User: Which surface of the target does this minibinder cover? The target is an Amphi-Trp domain-containing protein from a Chloroflexota bacterium.

Target sequence: MPTFDIVSIGEARANSATGKRAALLQEYIGYIQRVAPGEAGKLEAGEGETTQAIRRRLNAAAEALGKKLDVRRSATTVYFWTSDGRRRGRPRKNPVA

Starting binder: QISKEELRRYLEILNIMLDILERIMKRLDISSPRGRIIYRILRRIQYYLEDIEFEVEAMIRQQ

Computed backbone of the complex, before any changes:
Amino acid sequence: MPTFDIVSIGEARANSATGKRAALLQEYIGYIQRVAPGEAGKLEAGEGETTQAIRRRLNAAAEALGKKLDVRRSATTVYFWTSDGRRRGRPRKNPVA
Amino acid sequence: QISKEELRRYLEILNIMLDILERIMKRLDISSPRGRIIYRILRRIQYYLEDIEFEVEAMIRQQ
């Protein structure tokens, strides 16, 4: 027998499968954007997570950003960085015209 | 009631399926009409599997 409650449309969207997928994508986009050239991101799998799933989410986020990532996995940890290693020693992300 | 161990086996199966699906999709020639149709179908299957994966992960965390 179902229960019934009234919620906002925003809450309903956020908790739907589509909303959850979008929120997850934004979460991983945020991880990539916080990693500077010459640095690597480190994601540790929590309970109920697999490094395979984390890799897929990173790749989807990189695709959405138009970036190429190098991703390395261990049993519990995923490391990633942008594939353009030339920026490591002298980053120029925003050259003025 | 499904145990954590059985749920982890479901995740292993899902990871294998998603890995195979990624490899197939990467090799498709999407410049052809037939390749685009197959890619769209596989993309829908991929989303469905990822949704299942998300729910299985949630089930593990709730135990």

Expert: The binder's two helices cover two helical stretches of the target, both rich in positively charged side chains, and an adjoining acidic loop. All structures and binding outcomes here are computed predictions, not measurements. Each step edits the parent sequence, meaning the best design so far.

User: What happens with Ile60 to Asn and Arg61 to Gln?

Expert: The pair is predicted to impair binding. In the parent sequence, these second-helix residues meet the target's loop: Ile60 rests on Gly48 and Arg61 grazes Glu47. The edited binder cannot be placed reliably, so no new contacts explain the result, and the edits are dropped.

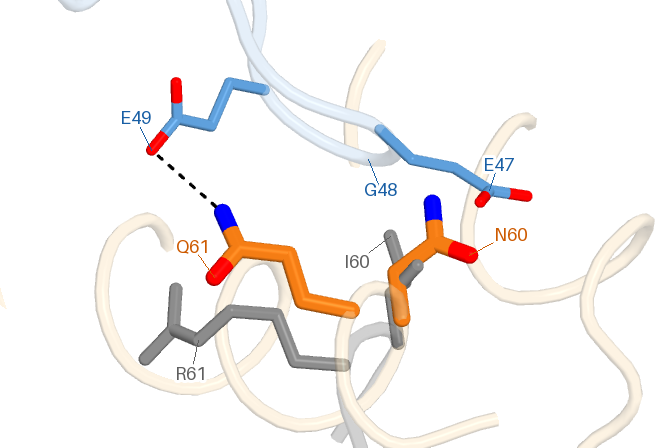
Ile60 to Asn and Arg61 to Gln near target Glu47, Gly48 and Glu49, with old side chains gray, new ones orange and target residues blue. The close-ups each come from a single predicted structure, whose polar contacts are dashed; the description keeps to bonds found in a majority of the models.

User: And Lys4 to Asn with Glu57 to Asn?

Expert: Predicted binding is much weaker, so neither is kept. Binder Lys4, on the first helix, forms a salt bridge with target Glu47, as binder Glu57 does with target Arg57. Losing both charges may matter, but the variant's position on the target is uncertain.

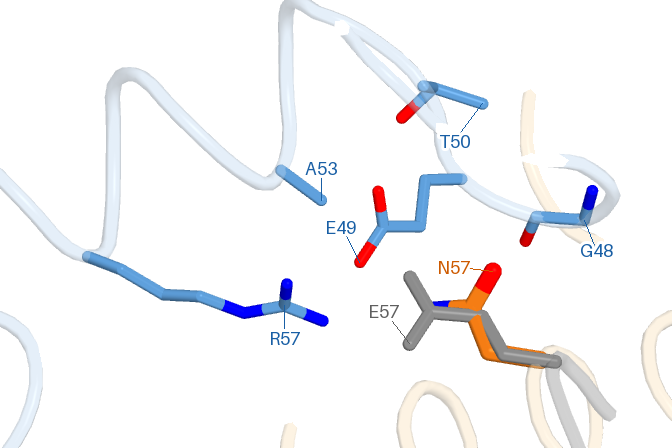
Glu57 to Asn, with target Gly48, Glu49, Thr50, Ala53 and Arg57.

User: What about Arg8 to Tyr and Leu18 to Phe?

Expert: This step is expected to enhance affinity, and both first-helix edits enter the parent sequence. Arg8 has no stable partner, whereas Tyr8 lies against target Gly48 and hydrogen bonds to its backbone, which glycine leaves accessible. Phe18 rests on target Arg56, as leucine does. Elsewhere, the second helix gains contacts with target Arg21, while binder Glu22 loses its hold on target Arg55 and Arg56. Tyr8 plausibly contributes, though its effect is not isolated.

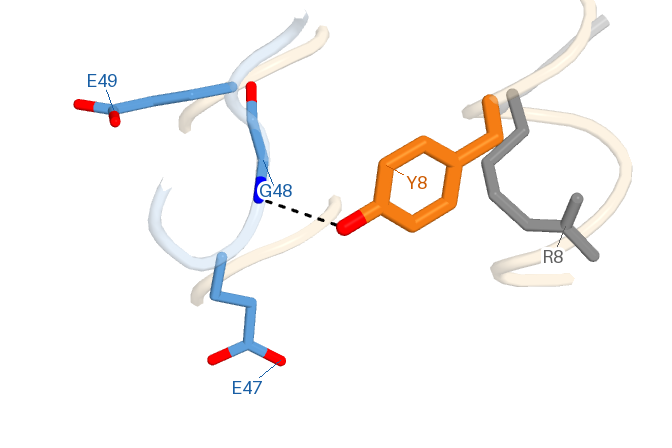
Arg8 to Tyr beside target Glu47, Gly48 and Glu49.

User: How do Pro33 to Gly, Glu50 to Gln and Phe54 to Ile fare?

Expert: They are predicted to improve binding, and all carry forward. Position 33 makes no lasting target contact. Gln50 trades a salt bridge with target Arg21 for packing against it. Ile54, like phenylalanine, sits on target Lys20, Arg21 and Leu24, where leucine and the carbon stems of the basic residues offer a greasy patch. Binder Asp51 now packs against Arg21 too, so the fit may be snugger, although binder Tyr47 loses a backbone hydrogen bond to it.

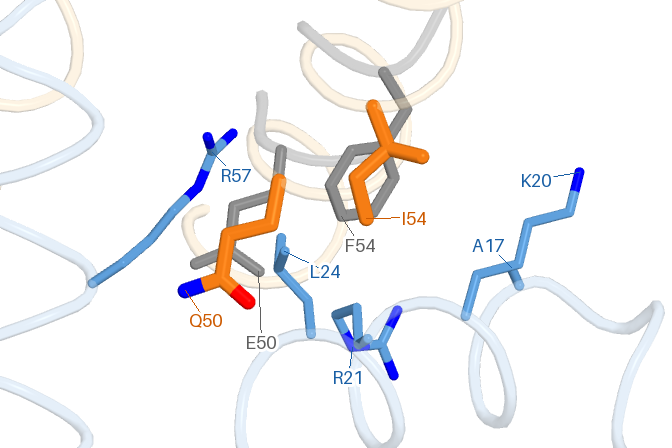
Phe54 to Ile and Glu50 to Gln, with target Lys20, Arg21 and Leu24.

User: What follows from Lys4 to Gln and Ile54 to Val?

Expert: These are expected to reduce affinity sharply and are discarded. Gln4 loses the salt bridge to target Glu47. Valine, one carbon smaller than isoleucine, only brushes target Lys20, Leu24 and Arg57, and binder Asp51 stops packing against target Arg21. An underfilled patch is a possible cause.

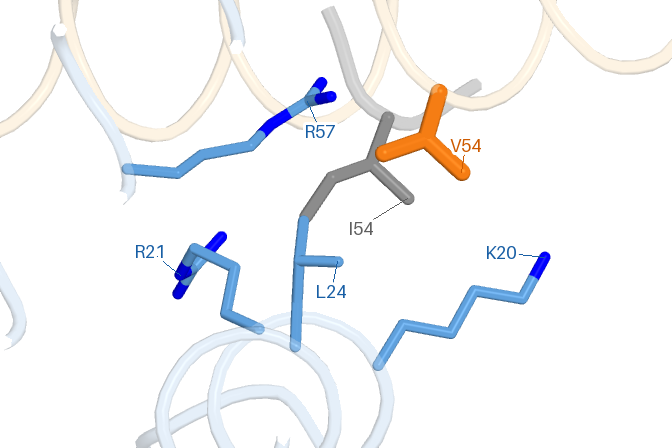
Ile54 to Val among target Lys20, Arg21, Leu24 and Arg57.

User: And Phe18 to Lys with Tyr47 to Glu?

Expert: Predicted binding is far weaker, and the parent sequence stays. The binder's new Glu47 adds a salt bridge to target Arg21, and Lys18 still lies on target Arg56. That arginine, however, now pairs with binder Asp19 and Glu22 instead of Glu53. A positive lysine beside it may disturb the arrangement; new salt bridges alone guarantee nothing.

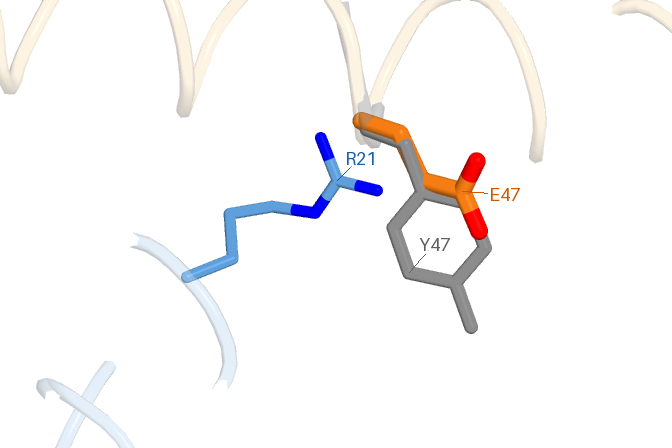
Tyr47 to Glu next to target Arg21.

User: What do Glu12 to Gln and Tyr47 to Asn do?

Expert: Predicted binding is stronger, and both join the parent sequence. Gln12 lightly touches target Thr50 and Gln52, where glutamate has no regular contact. Asn47 leans on target Arg21, as tyrosine does. These small differences do not clearly explain the gain.

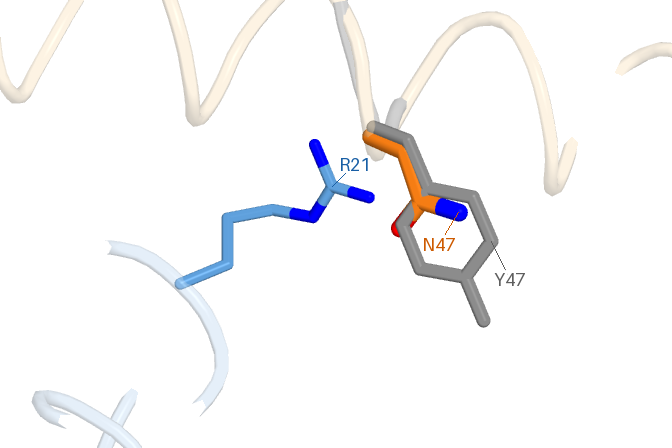
Tyr47 to Asn next to target Arg21.

User: How about Lys4 to Glu and Ile54 to Ala?

Expert: The pair is predicted to impair binding severely and is dropped. Glu4 replaces a salt bridge with a like charge near target Glu47. Ala54 gives up isoleucine's packing and scarcely reaches target Leu24 and Arg57. Repulsion, lost packing or both could be responsible.

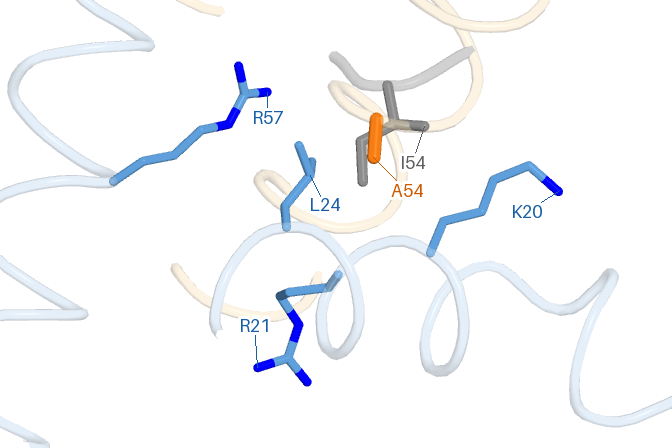
Ile54 to Ala, with target Lys20, Arg21, Leu24 and Arg57.

User: What about Arg34 to Glu, Tyr39 to Val and Ile60 to Val?

Expert: Predicted binding is about the same, so the parent sequence stands. Positions 34 and 39 do not engage the target before or after. Val60 keeps the contact with target Gly48 and also meets Glu47 in that loop, suggesting that a smaller hydrophobic residue suffices here.

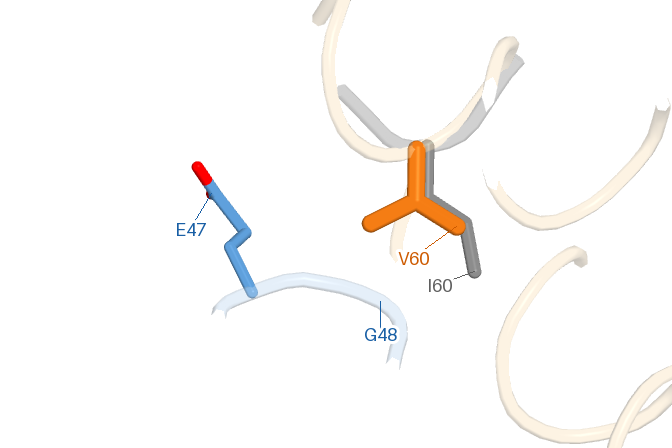
Ile60 to Val beside target Glu47 and Gly48.

User: And Lys4 to Glu with Glu57 to Ser?

Expert: Expected affinity hardly changes, and neither is adopted. Glu4 again sits near target Glu47, while Ser57 exchanges the salt bridge to target Arg57 for a hydrogen bond to the target's Gly48 backbone. Binder Leu11 and Arg61 gain packing on that loop, which may compensate. Lys4 thus looks dispensable, pointing to position 54 in the valine and alanine losses.

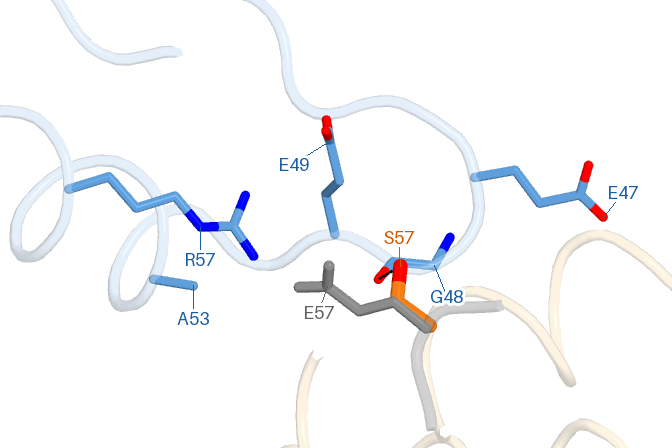
Glu57 to Ser, with target Glu47, Gly48, Glu49, Ala53 and Arg57.

User: What comes of Glu5 to Lys, Arg44 to Ser and Ile60 to Val?

Expert: Binding is predicted to stay similar, leaving the parent sequence in place. Neither the old nor the new residues at 5 and 44 hold a target contact, and Val60 covers target Gly48 as isoleucine does.

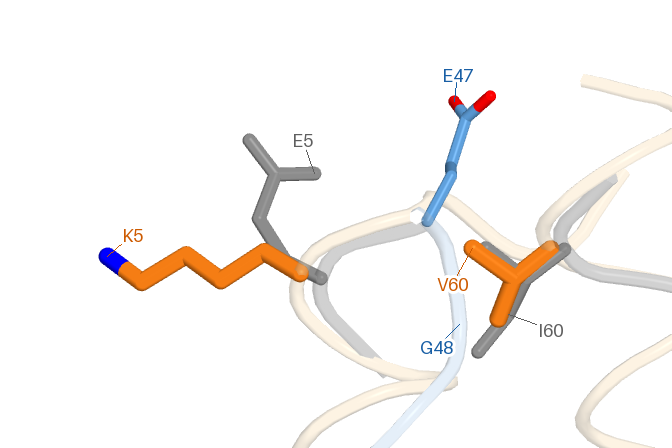
Ile60 to Val and Glu5 to Lys, with target Glu47 and Gly48.

User: How do Lys4 to Tyr, Ile54 to Tyr and Glu55 to Asp fare?

Expert: They are expected to reduce affinity greatly and are not kept. Tyr4 replaces its salt bridge to target Glu47 with a hydrogen bond and packing. Tyr54 retains target Lys20 but loses Arg21 and Leu24, and the shorter Asp55 lacks glutamate's salt bridge to Lys20. Binder Asp51 also stops packing against target Ala17 and Arg21. Tyrosine's hydroxyl-tipped ring may fit this patch poorly.

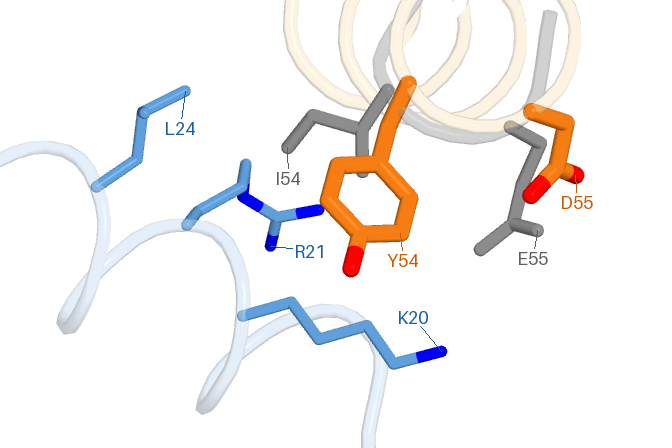
Ile54 to Tyr and Glu55 to Asp near target Lys20, Arg21 and Leu24.

User: What about Phe18 to Glu and Glu53 to Phe?

Expert: Predicted binding is much weaker, so both are discarded. Glu18 still lies against target Arg56. Binder Glu53 forms salt bridges with target Arg56 and Arg57, whereas Phe53 merely rests on target Ala53. Depriving those arginines of their shared acidic partner is a likely cost.

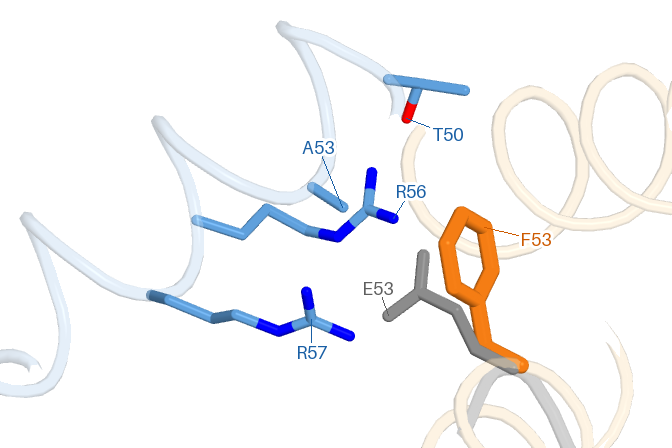
Glu53 to Phe, with target Thr50, Ala53, Arg56 and Arg57.

User: And Ile20 to Val with Ser31 to Gly?

Expert: Expected affinity is essentially unchanged, as is the parent sequence. Position 20 is in the first helix and 31 in the connecting loop, and neither engages the target in either form.

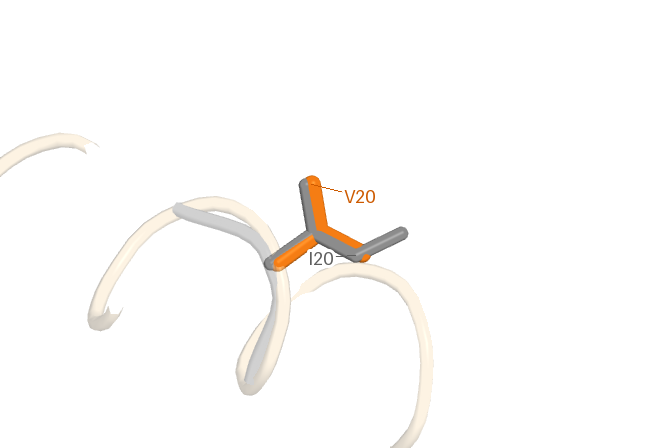
Ile20 to Val, with no target residue near enough to draw.

User: What happens with Tyr8 to Arg, Asn15 to Phe and Gln50 to Phe?

Expert: This step is predicted to impair binding heavily and is rejected. Arg8 loses tyrosine's hold on target Gly48. Phe15 lies against target Gln52 and Ala53 but cannot make asparagine's hydrogen bonds to Thr50 and Arg56. Binder Phe50 reaches beyond target Arg21 to Leu24, Arg56 and Arg57, while binder Leu11 leaves target Thr50 and Ile54 leaves target Lys20. The added bulk apparently cannot replace the lost interactions.

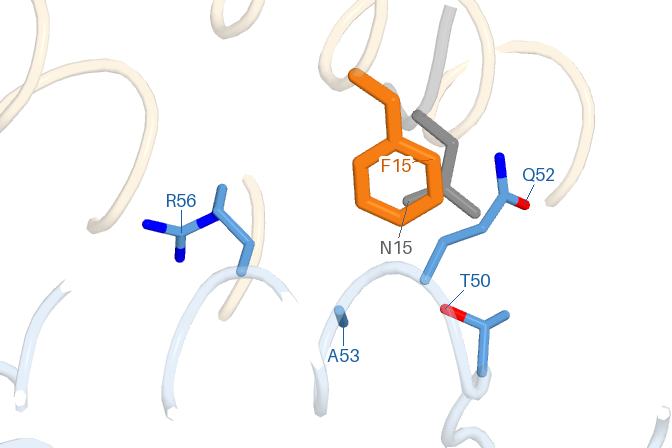
Asn15 to Phe among target Thr50, Gln52, Ala53 and Arg56.

User: How about Phe18 to Asn and Arg44 to Ser?

Expert: Predicted binding holds roughly level, and the edits are not adopted. Asn18 preserves the packing against target Arg56, and position 44 still has no partner there. A ring seems unnecessary at 18.

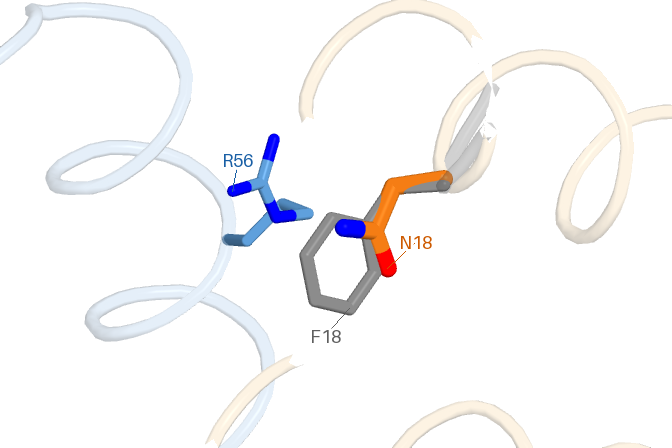
Phe18 to Asn beside target Arg56.

User: And Phe18 to Gln, Glu22 to Gln and Arg61 to Leu?

Expert: Little change in affinity is expected, so the parent sequence remains. Gln18 keeps the packing and adds a hydrogen bond to target Arg56, which position 22 only skims either way. Leu61 rests on target Glu47, giving up arginine's hydrogen bond to that backbone and its salt bridge with target Glu49. Gains and losses may cancel.

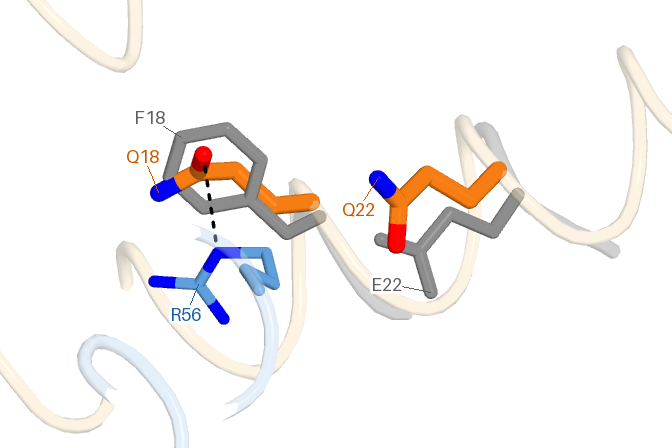
Phe18 to Gln and Glu22 to Gln beside target Arg56.

User: Which design is best overall?

Expert: It is this sequence: QISKEELYRYLQILNIMFDILERIMKRLDISSGRGRIIYRILRRIQNYLQDIEIEVEAMIRQQ

Its predicted binding is far stronger than the starting binder's, and its interface is modelled with confidence. It carries Arg8 to Tyr, Glu12 to Gln, Leu18 to Phe, Pro33 to Gly, Tyr47 to Asn, Glu50 to Gln and Phe54 to Ile.

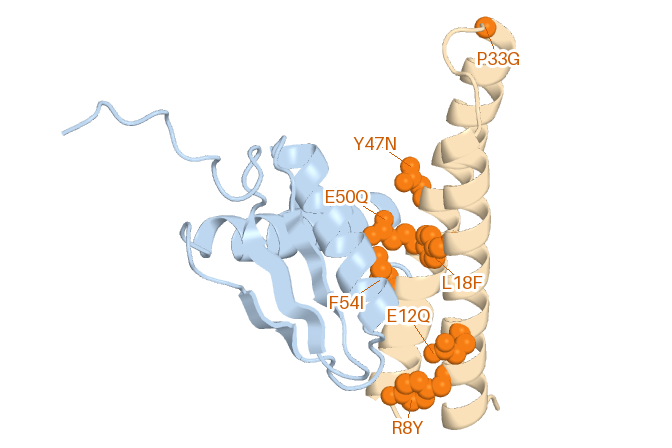
The final complex, with the target pale blue, the binder pale orange and side chains that differ from the start as orange spheres.

User: What does this target want from a binder?

Expert: Because the edits come in groups, individual roles are inferred. On the binder's second helix, the predictions favor isoleucine at 54 against target Lys20, Arg21 and Leu24, surrounded by acids: Asp51 for target Arg21, Glu53 for Arg56 and Arg57, and Glu55 for Lys20. Neutral amides at 47 and 50 suit target Arg21. On the first helix, they favor hydrogen bonding, from Tyr8 to the target's Gly48 backbone and from Asn15 to target Thr50 and Arg56.

Binder position 18 accepts phenylalanine or a neutral amide, 60 accepts isoleucine or valine, and the charges at 4, 57 and 61 appear replaceable in some combinations. The predictions argue against smaller residues or tyrosine at 54, charges at 18, asparagine at both 4 and 57, and phenylalanine in place of the polar side chains at 15 or 53.